# Fitting an antibody to ribosomal protein L38

A lone arginine stands among the lysines and leucines of a largely helical patch on eukaryotic 60S ribosomal protein L38, the target of this antibody Fv. Every structure and every change in binding described here comes from computation, not from experiment.

Target: MPKQIHEIKDFLLTARRKDARSVRIKRAKGAVKFKVRCSRYLYTLCVHDADKANKLKQSLPPGLSVQEI

Starting design: VH: EVQLVESGGGLVQPGRSLTLSCGASGFTFSSYIMHWVRQAPGKGLEWVSGINSDGSTTGYADSVKGRFIISRDNAKNSLYLHMRSLTAEDTALYYCAKAVGAYFAPQGPMDYWGQGTLVTVSS VL: QSVLTQPPSVSAAPGQKVAISCSGSTSNILLFGVSWYQQFPGTAPKLLLYDDDKRASGIPDRFSGSKSGTSATLGITGLQTGDEAVYFCSTRDFDLNQQLFGGGTKLTVL

Numbering runs sequentially along each chain. Antibody residues carry VH or VL, and unprefixed residues belong to the target. Each candidate is compared with the working design, the best so far.

## 1. VL L31Y and VL R92S

Problem: VL L31 in CDR-L1 lies against K9, L12 and L13, and its backbone hydrogen-bonds to R16. VL R92 in CDR-L3 bonds to the Q58 backbone. What happens with tyrosine and serine in their places?

Solution: Predicted affinity falls sharply, and no reliable pose emerges. Crowding by the ring or the lost reach of arginine could be responsible.

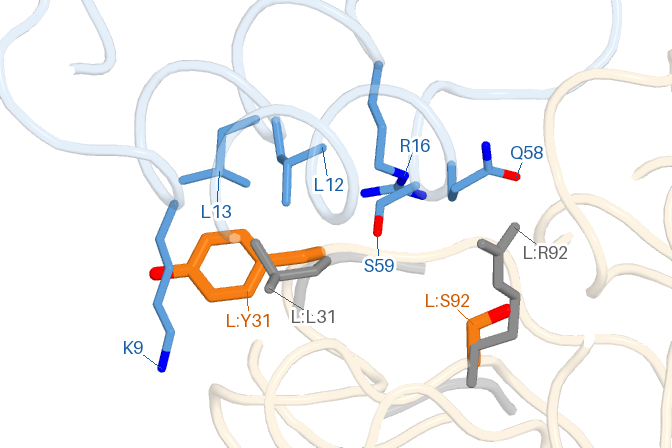
VL L31Y and VL R92S near K9, L12, L13, R16, Q58 and S59, with old side chains gray, new ones orange and target residues blue. Dashes in these pictures mark polar contacts in a single prediction; the discussion ignores those that don't recur across predictions.

## 2. VL F94Y

Problem: VL F94 in CDR-L3 contacts I8, K9, L12, K55 and S59, with a backbone hydrogen bond to K55. What does adding a hydroxyl do?

Solution: It is expected to enhance affinity, and this becomes the working design. Tyrosine keeps all those contacts except K9. Its polar tip may suit these lysine-rich surroundings, though no new hydrogen bond appears.

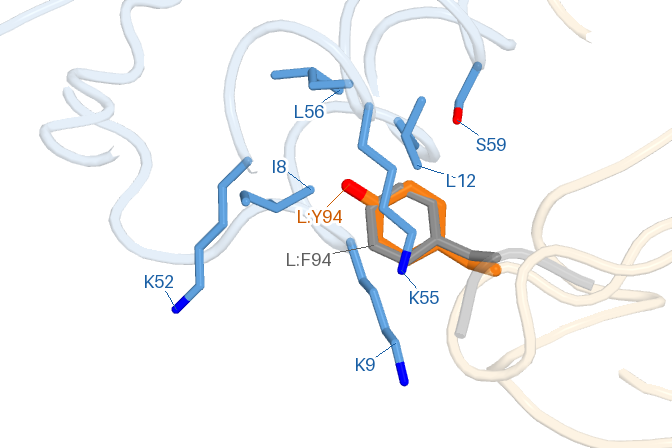
VL F94Y among I8, K9, L12, K52, K55, L56 and S59.

## 3. VL L31I and VL F32Y

Problem: VL L31 rests on the K9–L13 stretch of helix, and VL F32 on S59. How do isoleucine and tyrosine compare?

Solution: The candidate is expected to be a weaker binder. VL Y32 bonds to S59 and VL D51 pairs with R16, but VL R92 loses S59, and VL I31 loses L13 and R16. The tyrosine may displace a useful partner of S59, although neither mutation is isolated here.

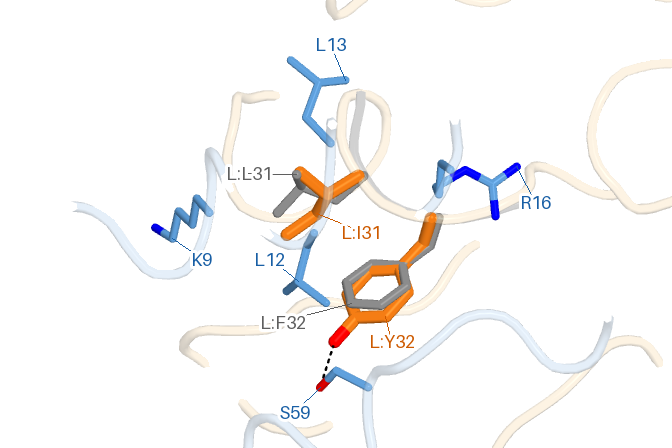
VL L31I and VL F32Y beside K9, L12, L13, R16 and S59.

## 4. VL L31F

Problem: Can phenylalanine stand in for VL L31 against K9, L12 and L13?

Solution: The mutation is predicted to be strongly deleterious, leaving no trustworthy pose. Both aromatics tried here accompany large losses, suggesting too little room for a ring.

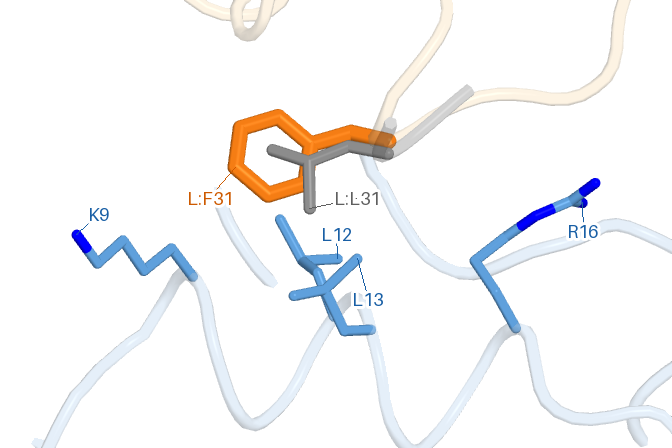
VL L31F with K9, L12, L13 and R16.

## 5. VH F104Y and VL T26Y

Problem: VH F104 in CDR-H3 leans on Q58, while VL T26 in CDR-L1 grazes K9. What do two tyrosines bring?

Solution: The pair is predicted to be neutral and is not kept. VH Y104 stays on Q58, while VL Y26 meets K9 and hydrogen-bonds to D10. Such peripheral contacts may barely repay the water they displace.

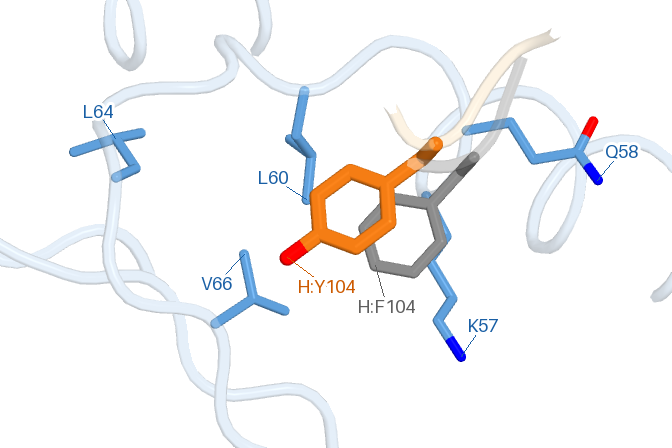
VH F104Y amid K57, Q58, L60, L64 and V66.

## 6. VH Q107Y

Problem: VH Q107 in CDR-H3 has no lasting contact with the target. Does tyrosine here matter?

Solution: Predicted affinity rises, and the mutation joins the working design. The tyrosine makes no lasting contact either. Elsewhere, VH T57 gains a hydrogen bond to Q58 and VL N97 one to K55, while VL F32 loosens from S59 and VL R92 releases the Q58 backbone. The effect is presumably indirect, perhaps through loop shape.

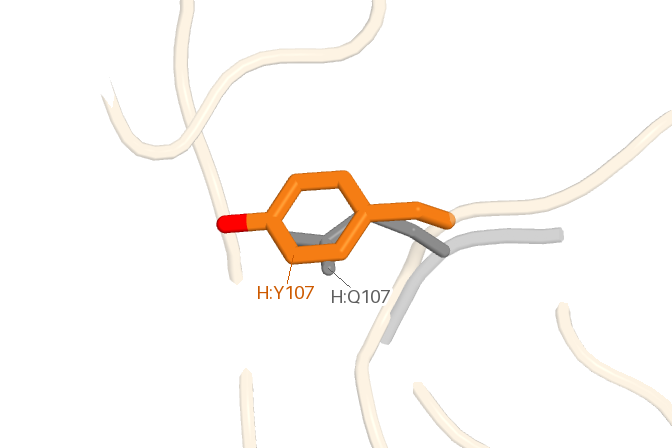
VH Q107Y, with no target residue near enough to draw.

## 7. VL F32H

Problem: VL F32 now only brushes R16 and S59. How does histidine fare?

Solution: It ranks lower, retaining just the faint touch on R16. Such light contacts explain little, but phenylalanine may support neighboring side chains better than a more polar ring does.

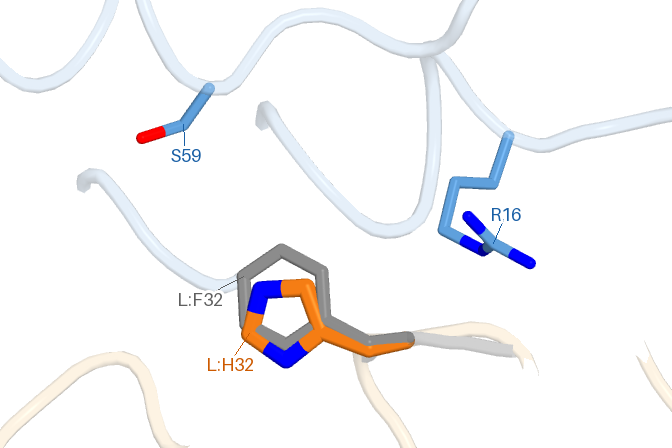
VL F32H beside R16 and S59.

## 8. VL K54E

Problem: VL K54 in CDR-L2 does not steadily touch the target. What follows from reversing its charge opposite a basic protein?

Solution: Predicted affinity is essentially unchanged, so lysine stays. The glutamate finds no partner and is probably too distant to matter.

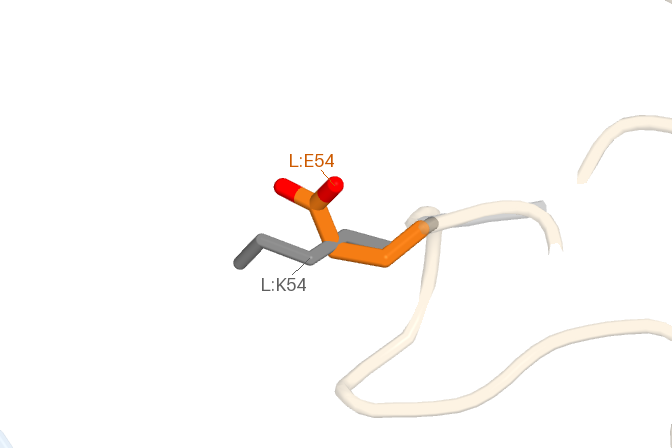
VL K54E, with no target residue within drawing range.

## 9. VH Y103L and VL S27V

Problem: VH Y103 in CDR-H3 sits on P62, and VL S27 in CDR-L1 skims K9. What about leucine and valine?

Solution: Together they are expected to reduce affinity, although both contacts persist. Aromatic rings stack well on proline, so losing one may be the cost, but valine could also contribute.

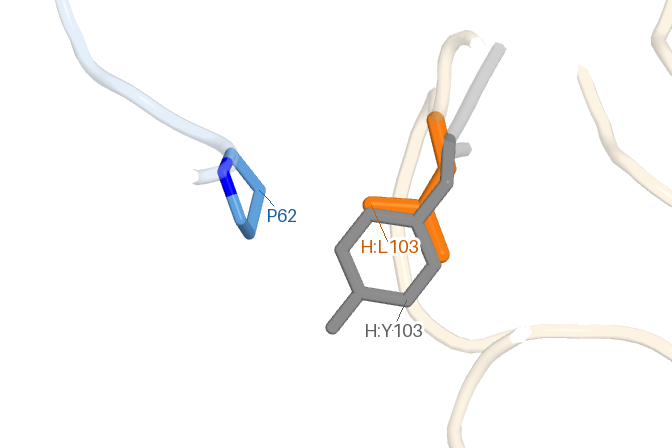
VH Y103L against P62.

## 10. VL L31I

Problem: VL L31 currently contacts K9 and L13, with its backbone bonded to R16. What does isoleucine do alone?

Solution: The candidate ranks about level, and leucine remains. Isoleucine covers K9, L12 and L13, while the R16 bond and the bond from VH T57 to Q58 disappear. An aliphatic side chain of this size seems to fit. That casts suspicion on VL F32Y in candidate 3, though the background differs.

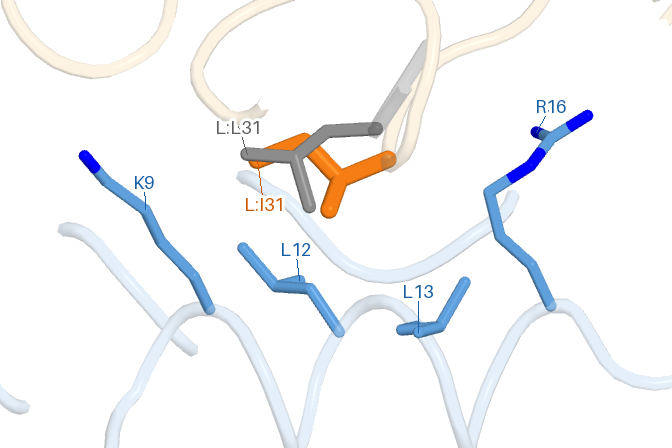
VL L31I facing K9, L12, L13 and R16.

## 11. VL Y94K

Problem: VL Y94 nestles among I8, L12, K55 and S59. Can lysine serve?

Solution: Predicted affinity drops steeply, with no dependable pose. Lysine likely sacrifices the ring's broad packing while bringing positive charge close to the target's own lysines.

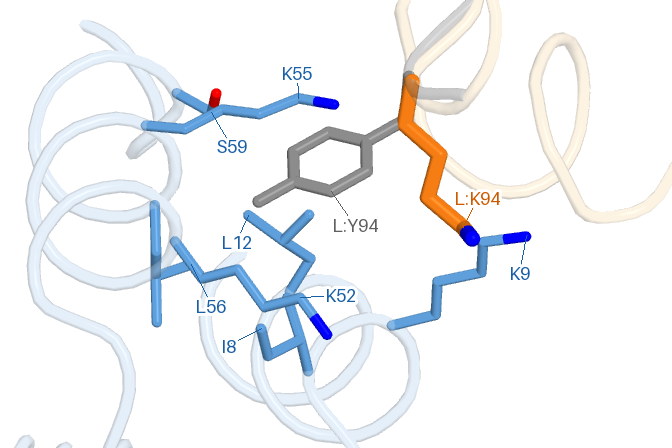
VL Y94K laid onto the earlier design's pose, among I8, K9, L12, K52, K55, L56 and S59.

## 12. VH F104Q and VL R92L

Problem: VH F104 now just grazes Q58, and VL R92 hydrogen-bonds to S59. How do glutamine and leucine perform?

Solution: This candidate ranks lower. VH Q104 brushes K57, and VL L92 touches S59 without bonding. VL F32 returns to S59, and VL D51 and VL D52 form salt bridges with R16, but the VH T57 and VL N97 hydrogen bonds vanish. The lost bonds may outweigh the gains, with neither mutation singled out.

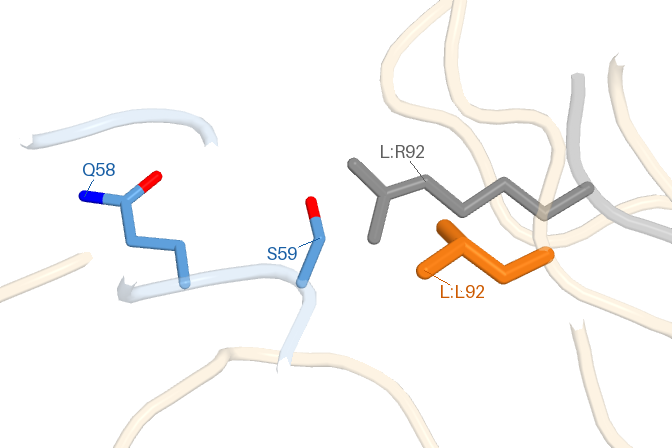
VL R92L near Q58 and S59.

## 13. VL Y94L

Problem: What if leucine, nonpolar and smaller, replaces VL Y94 among I8, L12, K55 and S59?

Solution: A much weaker binder is expected. Leucine keeps L12 and K55, including the backbone bond, and reaches K9, but loses I8 and S59. VL F32 and VL R92 regain their contacts with S59 and Q58, respectively, without making up the deficit. Spanning the two helices apparently takes an aromatic ring.

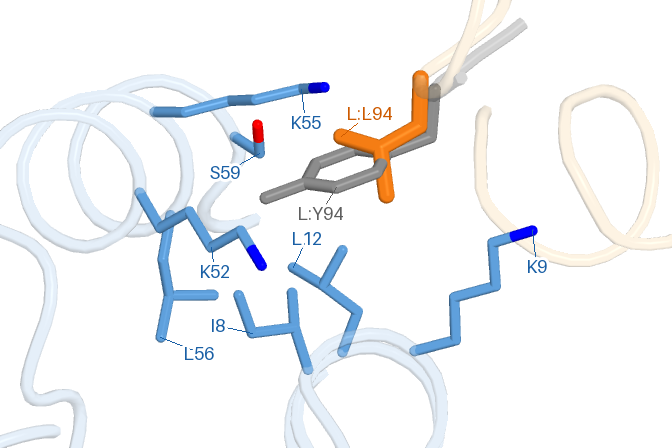
VL Y94L surrounded by I8, K9, L12, K52, K55, L56 and S59.

## 14. VL R92T

Problem: VL R92 hydrogen-bonds to S59. What happens with threonine, which is also polar?

Solution: The mutation is predicted to be deleterious. Threonine holds no steady contact and is probably too short to reach.

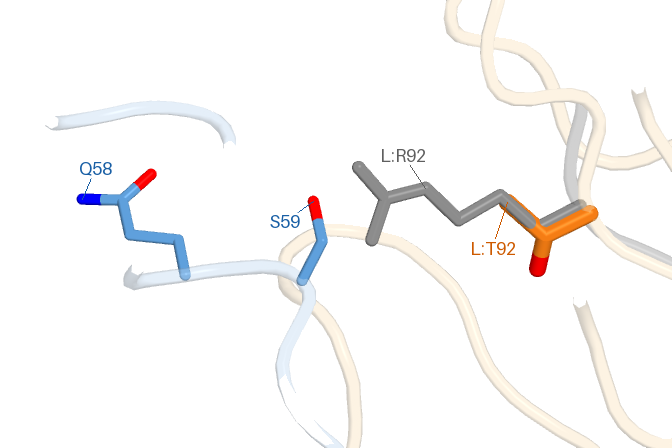
VL R92T with Q58 and S59.

## 15. VH F104Y

Problem: VH F104 lightly touches Q58. What does tyrosine do on its own?

Solution: No real change in affinity is predicted, and phenylalanine is retained. Tyrosine settles more closely on Q58, but its hydroxyl gains no bond. Either ring seems acceptable.

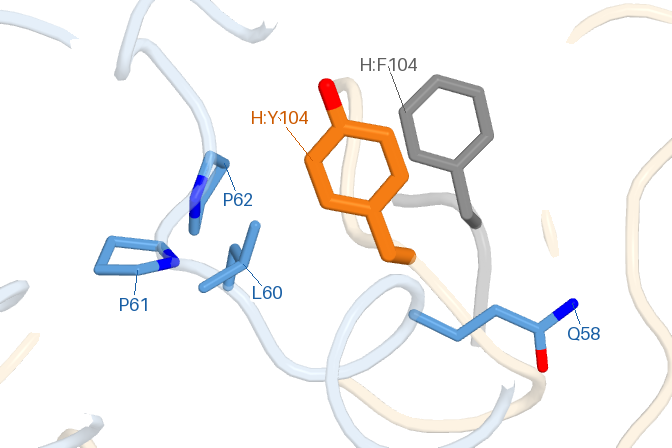
VH F104Y near Q58, L60, P61 and P62.

## 16. VH A105G and VL R92K

Problem: VH A105 in CDR-H3 rests on Q58, and VL R92 bonds to S59. How do glycine and lysine compare?

Solution: The pair is predicted to be beneficial and is kept. VL K92 preserves the S59 bond. VH G105 hardly meets Q58, but VH F104 gains L60, P61 and V66. VL L30 leaves L13, and the VH T57 and VL N97 hydrogen bonds are lost. Glycine may let the loop seat its phenylalanine on a nonpolar patch, though the credit belongs to the pair.

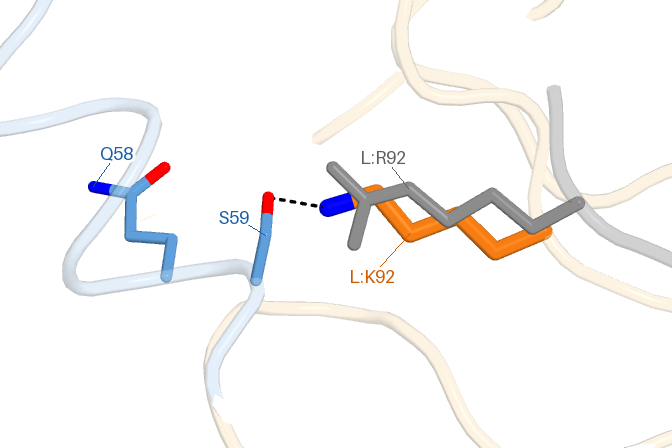
VL R92K beside Q58 and S59.

## What the target wants

Candidate 16 is the best overall, carrying VH A105G, VH Q107Y, VL R92K and VL F94Y. It ranks far above the start, with moderate confidence in its modelled interface.

Final design: VH: EVQLVESGGGLVQPGRSLTLSCGASGFTFSSYIMHWVRQAPGKGLEWVSGINSDGSTTGYADSVKGRFIISRDNAKNSLYLHMRSLTAEDTALYYCAKAVGAYFGPYGPMDYWGQGTLVTVSS VL: QSVLTQPPSVSAAPGQKVAISCSGSTSNILLFGVSWYQQFPGTAPKLLLYDDDKRASGIPDRFSGSKSGTSATLGITGLQTGDEAVYFCSTKDYDLNQQLFGGGTKLTVL

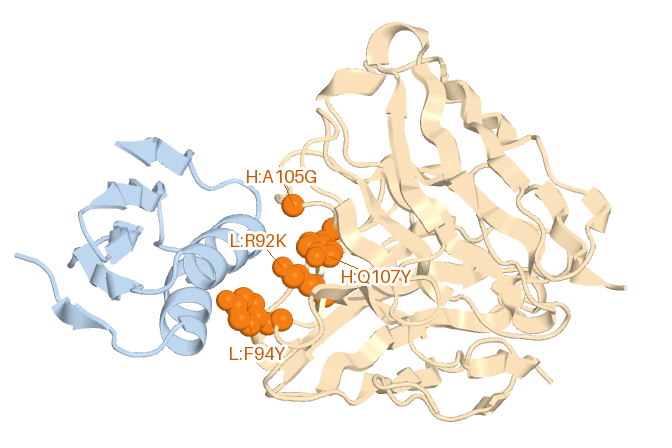
The final complex, with target pale blue, binder pale orange and side chains that differ from the start as orange spheres.

The predictions favor an aromatic at VL 94, preferably tyrosine, bridging I8 and L12 to K55 and S59. They favor leucine or isoleucine at VL 31 against K9, L12 and L13, phenylalanine at VL 32, and a long hydrogen-bond donor, lysine or arginine, at VL 92 to reach S59.

In CDR-H3, the best model places rings at VH 103 on P62 and at VH 104 on L60, P61 and V66, with glycine at VH 105 and tyrosine at VH 107 possibly shaping the loop. VL D95 pairs with K9, and VL D51 and VL D52 with R16, though these acidic positions are untested.

The predictions argue against rings at VL 31, leucine or lysine at VL 94, histidine at VL 32 and short side chains at VL 92. Extra peripheral contacts and a distant negative charge bring no predicted gain.